# Nanobody mutations at the surface of a MalT-like TPR protein

The target was a MalT-like TPR region domain-containing protein from Lentisphaerota.

Target sequence: MNKAIAVSALGDSRGAVALYGKAIVIRERLVNIEGRSELAGKLAWVKAYRAIAMIQLGETEKGKREALNTISILRSEIKRTGRSDLTTVLKWLESQIDNKL

Starting nanobody (VHH), numbered sequentially along the chain: QVQLVESGGSLVQPGGSLRLSCAASGRTSSLFGVGWFRQAPGKEREFVAAIIWPEGSTNYADSAKGRFTLSRDNTKNTVYLQMNSLKPDDTAVYYCAATSLVVTLSRAENYEYWGQGTQVTVSS

In silico complex, binder last:
Amino acid sequence: MNKAIAVSALGDSRGAVALYGKAIVIRERLVNIEGRSELAGKLAWVKAYRAIAMIQLGETEKGKREALNTISILRSEIKRTGRSDLTTVLKWLESQIDNKL
Amino acid sequence: QVQLVESGGSLVQPGGSLRLSCAASGRTSSLFGVGWFRQAPGKEREFVAAIIWPEGSTNYADSAKGRFTLSRDNTKNTVYLQMNSLKPDDTAVYYCAATSLVVTLSRAENYEYWGQGTQVTVSS
């Protein structure tokens, strides 16, 4: 991914990171405290999107750390639950990363 | 590198239906979003609909809501735009676009890859 990114596209990426951060706070409460387990897939997607957006913005170390944490959680939850929707997230997130973070 | 090829554009009567296809090839596993845009003569390119490639979530412009449906065939790397209740105002060249960037998908400037376009004409 070595195409020059327009200034407006970088602004949109920063906005996306902020919105995903707010969504994560809300969805973590719904899933982890209020037991809305049907939302676990949506929570995983937003975490994955935010991590990749951070890397694309040049916050590489922070984004890599967030991606690895999400991968670790996903692997554990997939083993425990067998949920195919979580496997889909894991595969996508891994495909975005050519090398280990 | 991703290549996009649109098909399915045609002449249809008002109230008719048409299905557009966009076949993606190349490094499609890295994509975040695929969208449809349209451009009528003398007008700016306009957002129609987009899908978050890995998740399948869709978003539509107000002019498309309730009439158009965007879907993806996971086995063929193809997205479809089903257009129902077509109106003369829908006449345009329709473009498929794709991006690997995690960005807002309703803005044309956020897309890295573009197809050649397919003409849709709605006329009695």
């Amino acid at each position: 991914m070595n195409k020059a990114i327009a200034v407006s596209a970088l602004g949109d990426s920063r906005g996306a990171v902020a919105l995903y951060g707010k969504a994560i706070v809300i969805r973590e409460r719904l899933v982890n405290i209020e037991g809305r387990s049907e939302l676990a897939g949506k929570l995983a997607w937003v975490k994955a999107y935010r991590a990749i957006a951070m890397i694309q913005l040049g916050e590489t170390e922070k984004g890599k750390r967030e991606a690895l944490n999400t991968i670790s959680i996903l692997r554990s939850e997939i083993k425990r639950t067998g949920r195919s929707d979580l496997t889909t997230v894991l595969k996508w997130l891994e495909s975005q990363i050519d090398n280990k973070l | 590198q991703v290549q996009l090829v649109e098909s399915g554009g045609s002449l249809v009567q008002p109230g008719g239906s048409l299905r557009l296809s966009c076949a993606a090839s190349g490094r499609t596993s890295s994509l975040f979003g695929v969208g449809w845009f349209r451009q009528a003569p003398g007008k700016e390119r306009e957002f129609v609909a987009a899908i978050i490639w890995p998740e399948g979530s869709t978003n539509y412009a107000d002019s498309a809501k309730g009439r158009f449906t965007l879907s993806r065939d996971n086995t063929k790397n193809t997205v479809y735009l089903q257009m129902n209740s077509l109106k003369p105002d829908d006449t345009a060249v329709y473009y498929c676009a794709a991006t690997s960037l995690v960005v807002t998908l309703s803005r044309a400037e956020n897309y890295e890859y573009w197809g050649q376009g397919t003409q849709v004409t709605v006329s009695s």

All structures and binding effects described here were computed, and none was measured.

## The Asp12 patch and the target tryptophans

In trial 1, with S57R and V103T in place, predicted binding rose. In the binder's CDR3, Val103 had rested against target Asp12 and Ser13, whereas the similarly shaped Thr103 hydrogen-bonded to the backbone of target Ala9. Position 57 in CDR2 made no steady contact as either serine or arginine. The new hydroxyl was thus a plausible source of the gain, although it was not tested alone. Both mutations were carried forward.

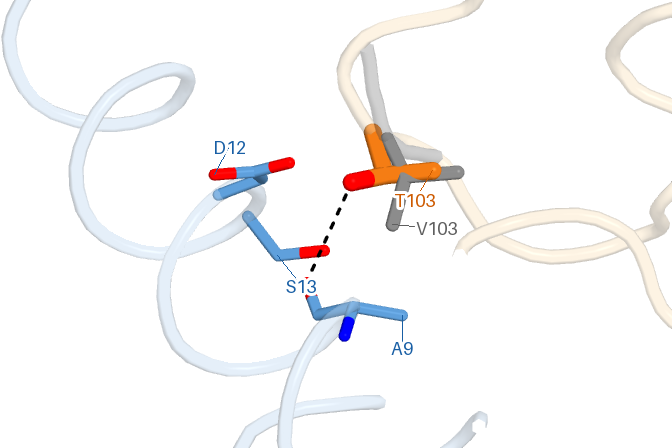
V103T beside target Ala9, Asp12 and Ser13, with the old side chain in gray, the new one in orange and target residues in blue. Dashes in these pictures mark polar contacts in a single prediction; the description keeps to bonds found in a majority of the models.

Introducing P54F and N110Q in trial 2 was predicted to lower binding sharply. In CDR2, Phe54 kept the proline's contacts with target Trp45 and Trp92 and also reached Thr88. In CDR3, Gln110 retained the asparagine's hydrogen bond to target Asp12 but lost its hold on Ala9. Hydrogen bonds to target Tyr49, Gln56 and Gln96 disappeared, while target Arg27 gained a salt bridge with binder Glu55 and a like-charged neighbor in binder Arg57. These scattered changes suggested that the larger side chains had shifted the binder, and neither was kept.

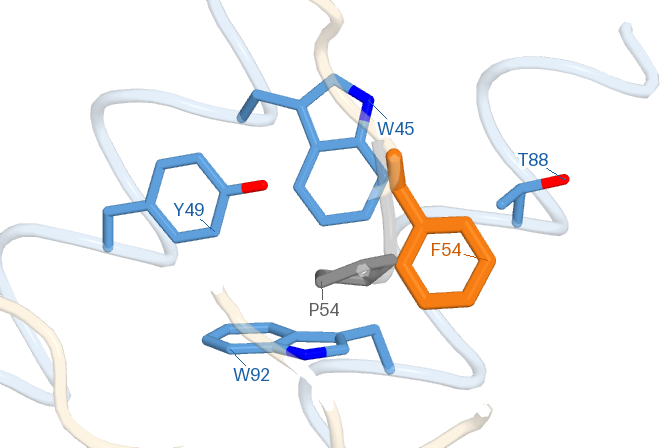
P54F among target Trp45, Tyr49, Thr88 and Trp92.

Applied to the running best in trial 3, E109H favored binding in the prediction. Glu109 in CDR3 had only grazed target Ile5 and Ser8, but histidine lay against Ser8 and Ala9 and hydrogen-bonded to Asp12. Replacing a carboxylate near that aspartate with a hydrogen-bond donor probably outweighed the losses elsewhere, which included backbone hydrogen bonds to target Ser13 and Gln96. E109H was retained.

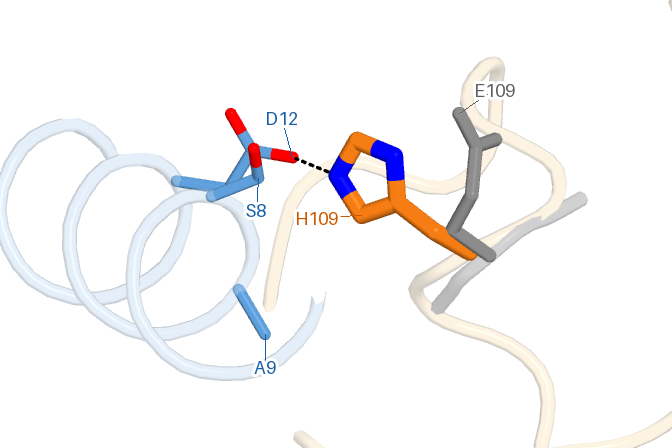
E109H with target Ser8, Ala9 and Asp12.

With T104S in place in trial 4, computed binding stayed about level. Thr104 in CDR3 had only brushed target Asp12, and serine made no steady contact, although binder Thr103 gained a hydrogen bond to the Asp12 backbone. The threonine methyl group appeared to matter little, and the running best was unchanged.

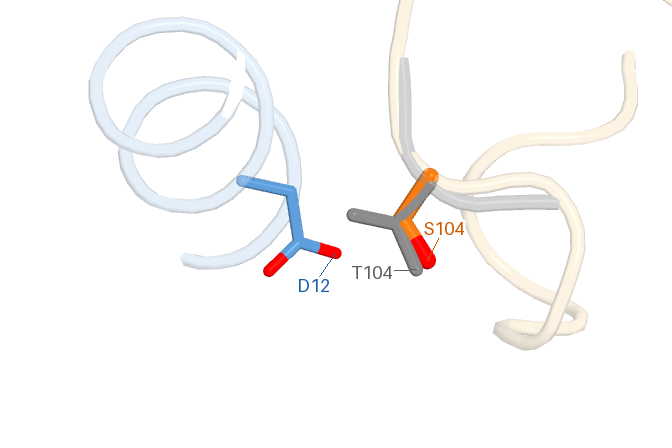
T104S near target Asp12.

In trial 5, introducing R57L and R107L greatly lowered predicted binding. Arg107 in CDR3 had formed a salt bridge with target Asp12, which leucine scarcely reached. Binder position 57 lost only a glancing contact with target Tyr49. Removing a polar partner from the aspartate was the likelier cause, but the two effects were not separated. The pair was discarded.

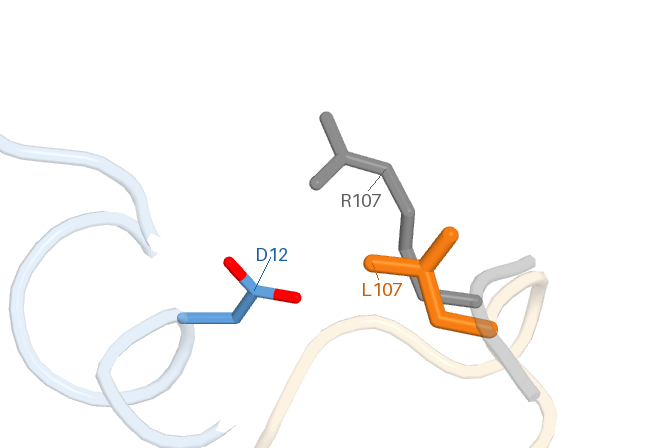
R107L next to target Asp12.

Applied together in trial 6, P54Y and S100D were predicted to disfavor binding strongly. Binder Tyr54 added target Thr88 to the proline's tryptophan contacts, but the hydrogen bond from binder Glu55 to target Tyr49 was lost, as in trial 2. In CDR3, the backbone at position 100 exchanged its hydrogen bond to target Gln56 for one to Gln96. Either the bulky ring or the new charge could have been responsible, and neither was retained.

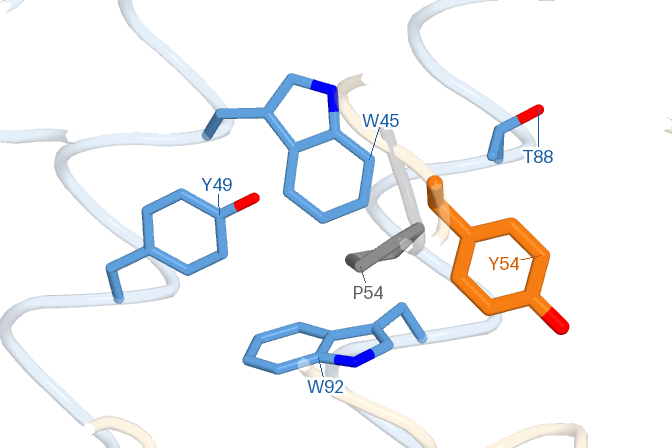
P54Y with target Trp45, Tyr49, Thr88 and Trp92.

## The surface around Tyr49 and the CDR1 edge

With I52L and E55M in place in trial 7, modelled binding fell steeply. In CDR2, Met55 still lay against target Trp45 and Tyr49 but could not reproduce the glutamate's hydrogen bond to the tyrosine, and Leu52 lost the isoleucine's faint contact with that residue. New backbone hydrogen bonds from CDR1 to target Trp92 and Gln96 did not compensate. Tyr49 may need a polar partner as well as nonpolar cover. Both mutations were dropped.

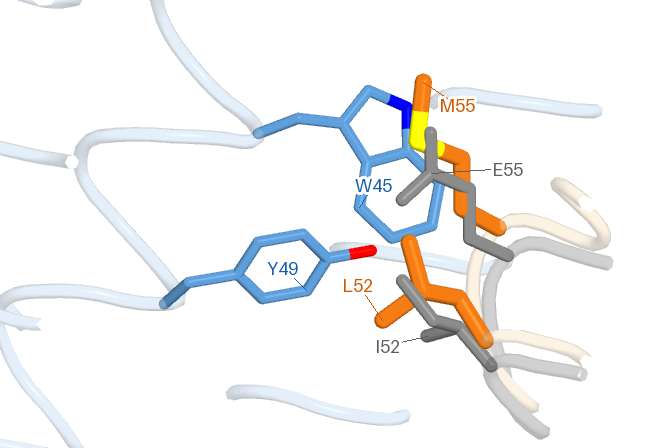
E55M and I52L beside target Trp45 and Tyr49.

Introducing S29T and L31F in trial 8 left predicted binding essentially intact. Before and after mutation, these CDR1 positions only skimmed target Gln96 and Trp92, respectively. The added bulk found no new contact, and the running best stood.

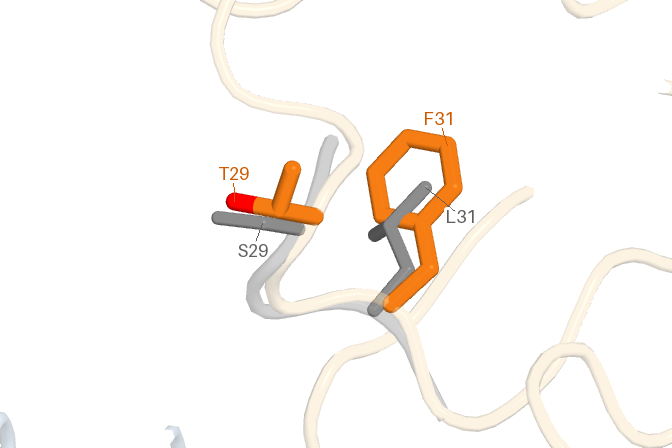
S29T and L31F, with no target residue close enough to be drawn.

Applied alone to the running best in trial 9, P54F strongly disfavored computed binding. Phenylalanine contacted target Trp45 and Trp92 as proline had, yet binder Glu55 again lost its hydrogen bond to target Tyr49, and binder Val102 no longer leaned on target Gln56. The compact, rigid proline probably fitted the tryptophans while holding CDR2 in a shape that a large aromatic residue disturbed. Pro54 was kept.

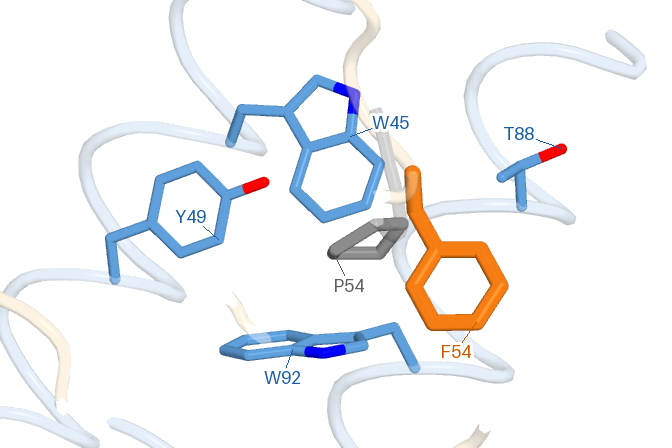
P54F alongside target Trp45, Tyr49, Thr88 and Trp92.

In trial 10, with I52L and L101Q in place, predicted binding fell. Binder position 52 remained in marginal contact with target Tyr49, as did CDR3 position 101 with target Gln56. Binder Thr103 lost a hydrogen bond to the backbone of target Ser13, while binder His109 gained one to target Ser8. These contacts did not clearly explain the decline, and the pair was set aside.

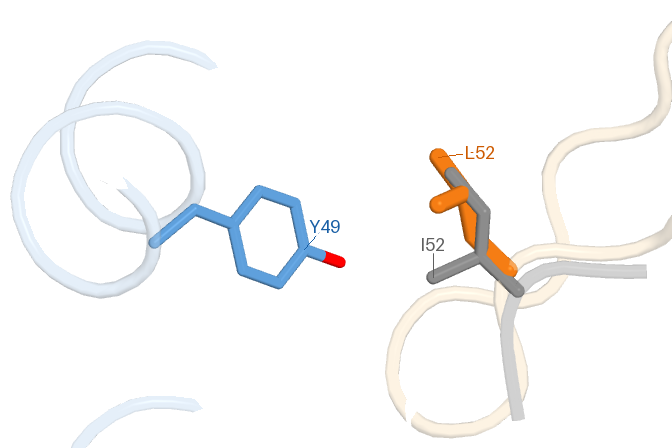
I52L near target Tyr49.

Introducing S30T and V102W in trial 11 was predicted to lower binding severely, and the variant could not be placed reliably on the target. Ser30 in CDR1 had been at the fringe of target Gln96. Val102 in CDR3, by contrast, had nestled among target Tyr20, Tyr49, Ile52, Ala53 and Gln56, with its backbone hydrogen-bonded to Gln56. Tryptophan was probably too large for this mostly hydrophobic pocket, although no dependable structure confirmed that. Neither mutation was kept.

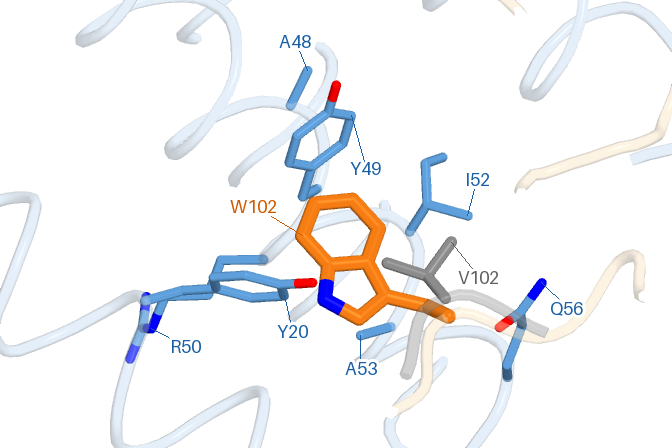
V102W laid onto the earlier design's pose, among target residues including Tyr20, Tyr49, Ile52, Ala53 and Gln56.

## The CDR3 contacts with Asp12 and the aromatic face

Applied to the running best in trial 12, I52L and N110Y markedly disfavored modelled binding. Binder Leu52, like isoleucine, hardly reached target Tyr49. Binder Tyr110 preserved the asparagine's contacts with target Asp12 and added hydrogen bonding to Ser8 and contact with Ala9, but neighboring binder His109 no longer lay against Ser8 and Ala9. The tyrosine may have gained its contacts at the histidine's expense, though I52L could also have contributed. The pair was not retained.

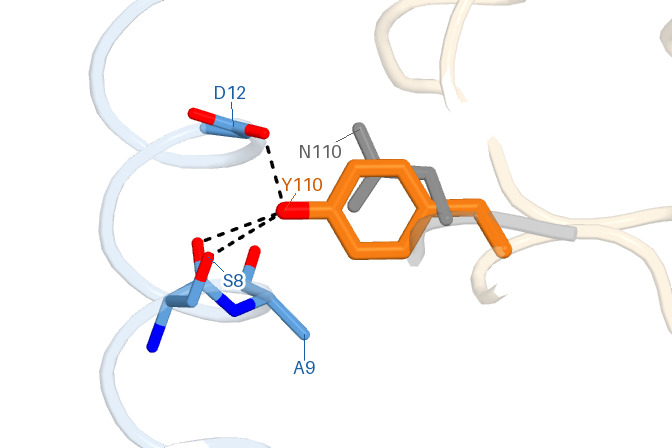
N110Y with target Ser8, Ala9 and Asp12.

With S29G and L31M in place in trial 13, predicted binding stayed roughly level. The two CDR1 positions again kept only passing contact with target Gln96 and Trp92. As in trial 8, this edge seemed to tolerate a small residue at 29 and a hydrophobic one at 31. The running best did not change.

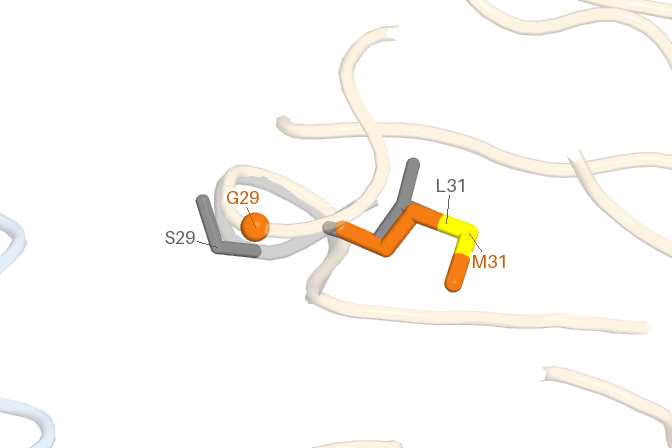
S29G and L31M, with no target residue near enough to be shown.

Introducing I52E and R107H in trial 14 raised predicted binding. Binder Glu52 turned a marginal contact with target Tyr49 into a hydrogen bond. Binder Pro54 now also met that tyrosine, and binder Glu55 bonded to it through the backbone instead of the side chain. In CDR3, His107 replaced the arginine's salt bridge to target Asp12 with a hydrogen bond and close packing, and binder Thr104 settled against the same aspartate. Either site could have supplied the gain, but the salt bridge appeared dispensable when a polar partner remained. Both mutations were carried forward.

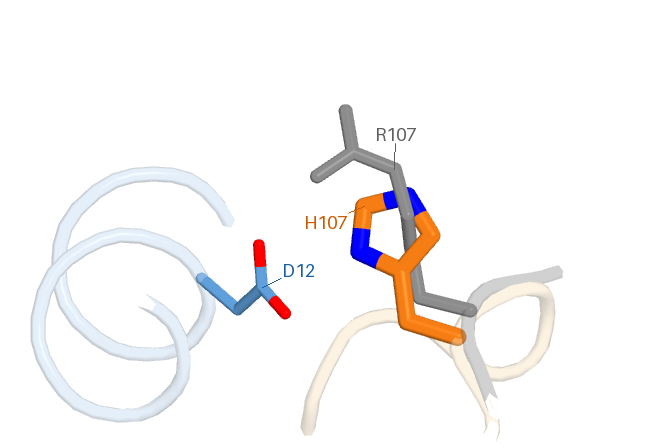
R107H beside target Asp12.

Applied to the new running best in trial 15, F32Q was predicted to disfavor binding heavily, and no trustworthy bound arrangement emerged. Phe32 in CDR1 had rested against target Tyr49. A flexible, polar glutamine presumably could not replace that aromatic surface, and the phenylalanine was kept.

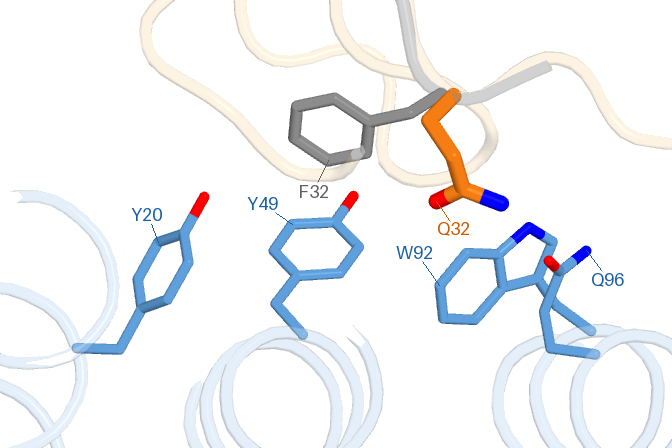
F32Q laid onto the earlier design's pose, with target Tyr20, Tyr49, Trp92 and Gln96.

With L31R in place in trial 16, computed binding fell sharply, and the binder's position became uncertain. Leu31 in CDR1 had only grazed target Trp92, so its direct contact did not account for the loss. Because phenylalanine and methionine had been tolerated, the cause may have been a charge at a position suited to nonpolar residues. The mutation was dropped.

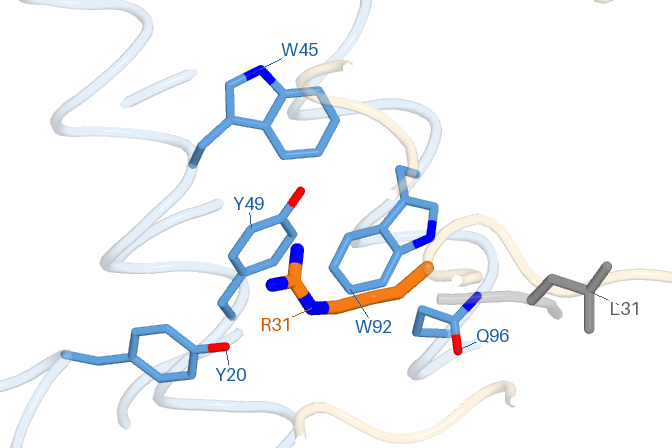
L31R overlaid on the earlier design's pose, with target Tyr20, Trp45, Tyr49, Trp92 and Gln96.

Introducing P54D in trial 17 greatly lowered predicted binding and left the complex without a reliable model. Binder Pro54 had sat against target Trp45, Tyr49 and Trp92. Aspartate would bring a charge among these rings and release the proline's backbone constraint. Taken with the aromatic substitutions, this suggested that small size alone was insufficient, and proline was retained.

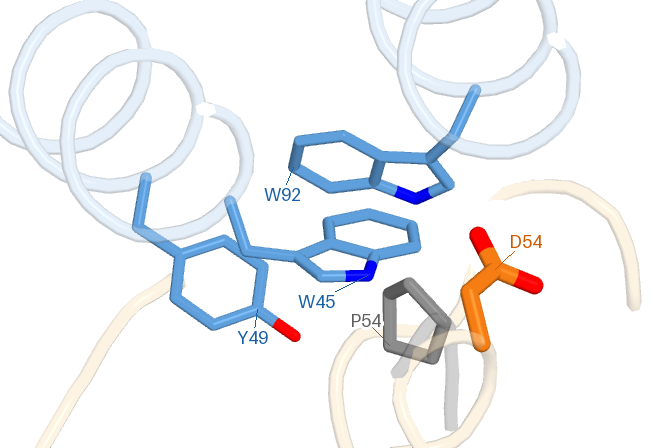
P54D placed on the earlier design's pose, among target Trp45, Tyr49 and Trp92.

Applied to the running best in trial 18, N110H strongly disfavored binding in the prediction. Binder His110 kept the asparagine's contacts with target Asp12 and added one with Ala9, but binder Thr104 and His107 both lost their hold on the aspartate. Glutamine and tyrosine at 110 had likewise bonded to Asp12 in poorly ranked variants, suggesting that larger residues here disturbed the fit of the surrounding loop. Asn110 was kept.

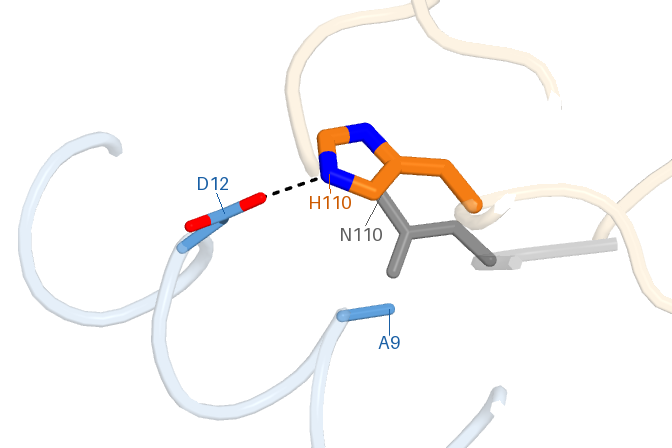
N110H next to target Ala9 and Asp12.

In trial 19, with E55D and H109E in place, predicted binding fell steeply. The shorter binder Asp55 still contacted target Trp45 and Tyr49 but lacked the salt bridge that Glu55 had made with target Lys42, and binder Glu52 lost its hydrogen bond to Tyr49. Binder Glu109 gave up the histidine's hydrogen bond to target Asp12 and only skimmed Ile5, Ala6, Ser8 and Ala9. Reversing the mutation of trial 3 probably explained part of the loss, while the share due to E55D was unresolved. Neither mutation was kept.

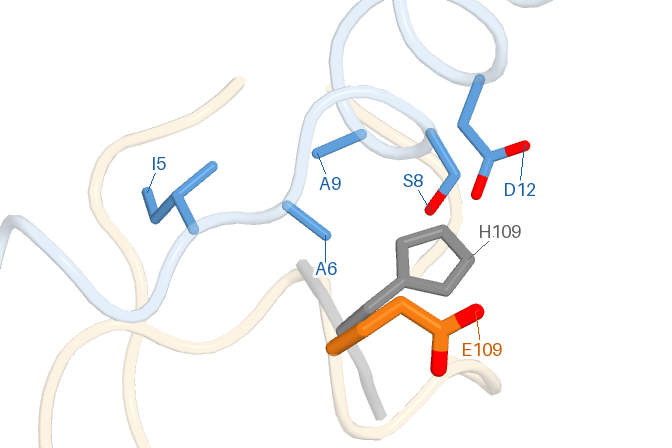
H109E with target Ile5, Ala6, Ser8, Ala9 and Asp12.

## The whole interface

The best design overall came from trial 14 and carried I52E, S57R, V103T, R107H and E109H. It was predicted to bind far better than the starting nanobody, and its interface was modelled with confidence.

Final sequence: QVQLVESGGSLVQPGGSLRLSCAASGRTSSLFGVGWFRQAPGKEREFVAAIEWPEGRTNYADSAKGRFTLSRDNTKNTVYLQMNSLKPDDTAVYYCAATSLVTTLSHAHNYEYWGQGTQVTVSS

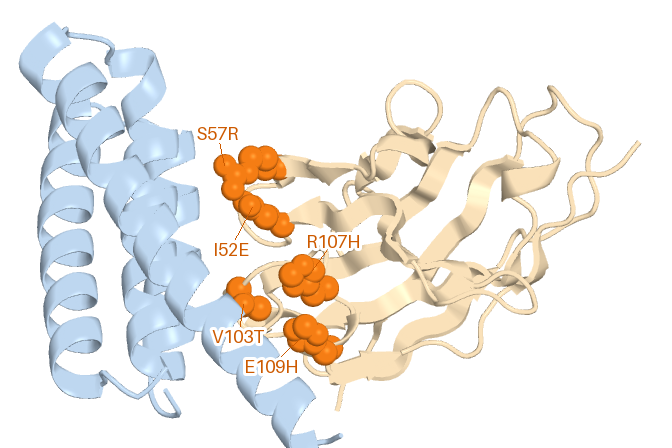
The whole final complex, with the target in pale blue, the binder in pale orange and the side chains that differ from the start as orange spheres.

Around target Asp12, the predictions favored a close-fitting group of hydrogen-bond donors in CDR3: His107, His109 and Asn110, with Thr103 and Thr104 nearby. Only His109 was shown to improve predicted binding as a single mutation. Variants with glutamate at 109, leucine at 107 or a residue larger than asparagine at 110 fared worse, even when they added contacts.

On the aromatic face formed by target Trp45, Tyr49 and Trp92, the predictions favored binder Phe32 and the compact Pro54 for nonpolar contact. Glutamates at binder positions 52 and 55 supplied hydrogen bonding to Tyr49, and the latter was long enough to reach target Lys42. The pocket lined by target Tyr20, Tyr49, Ile52 and Ala53 appeared to suit a small hydrophobic residue such as binder Val102.

Binder positions 29, 31 and 104 tolerated mild changes without benefit. The predictions argued against an aromatic or acidic residue at 54, glutamine at 32 and arginine at 31, and, from paired mutations only, against a bulky residue at 102 or the loss of glutamate at 55.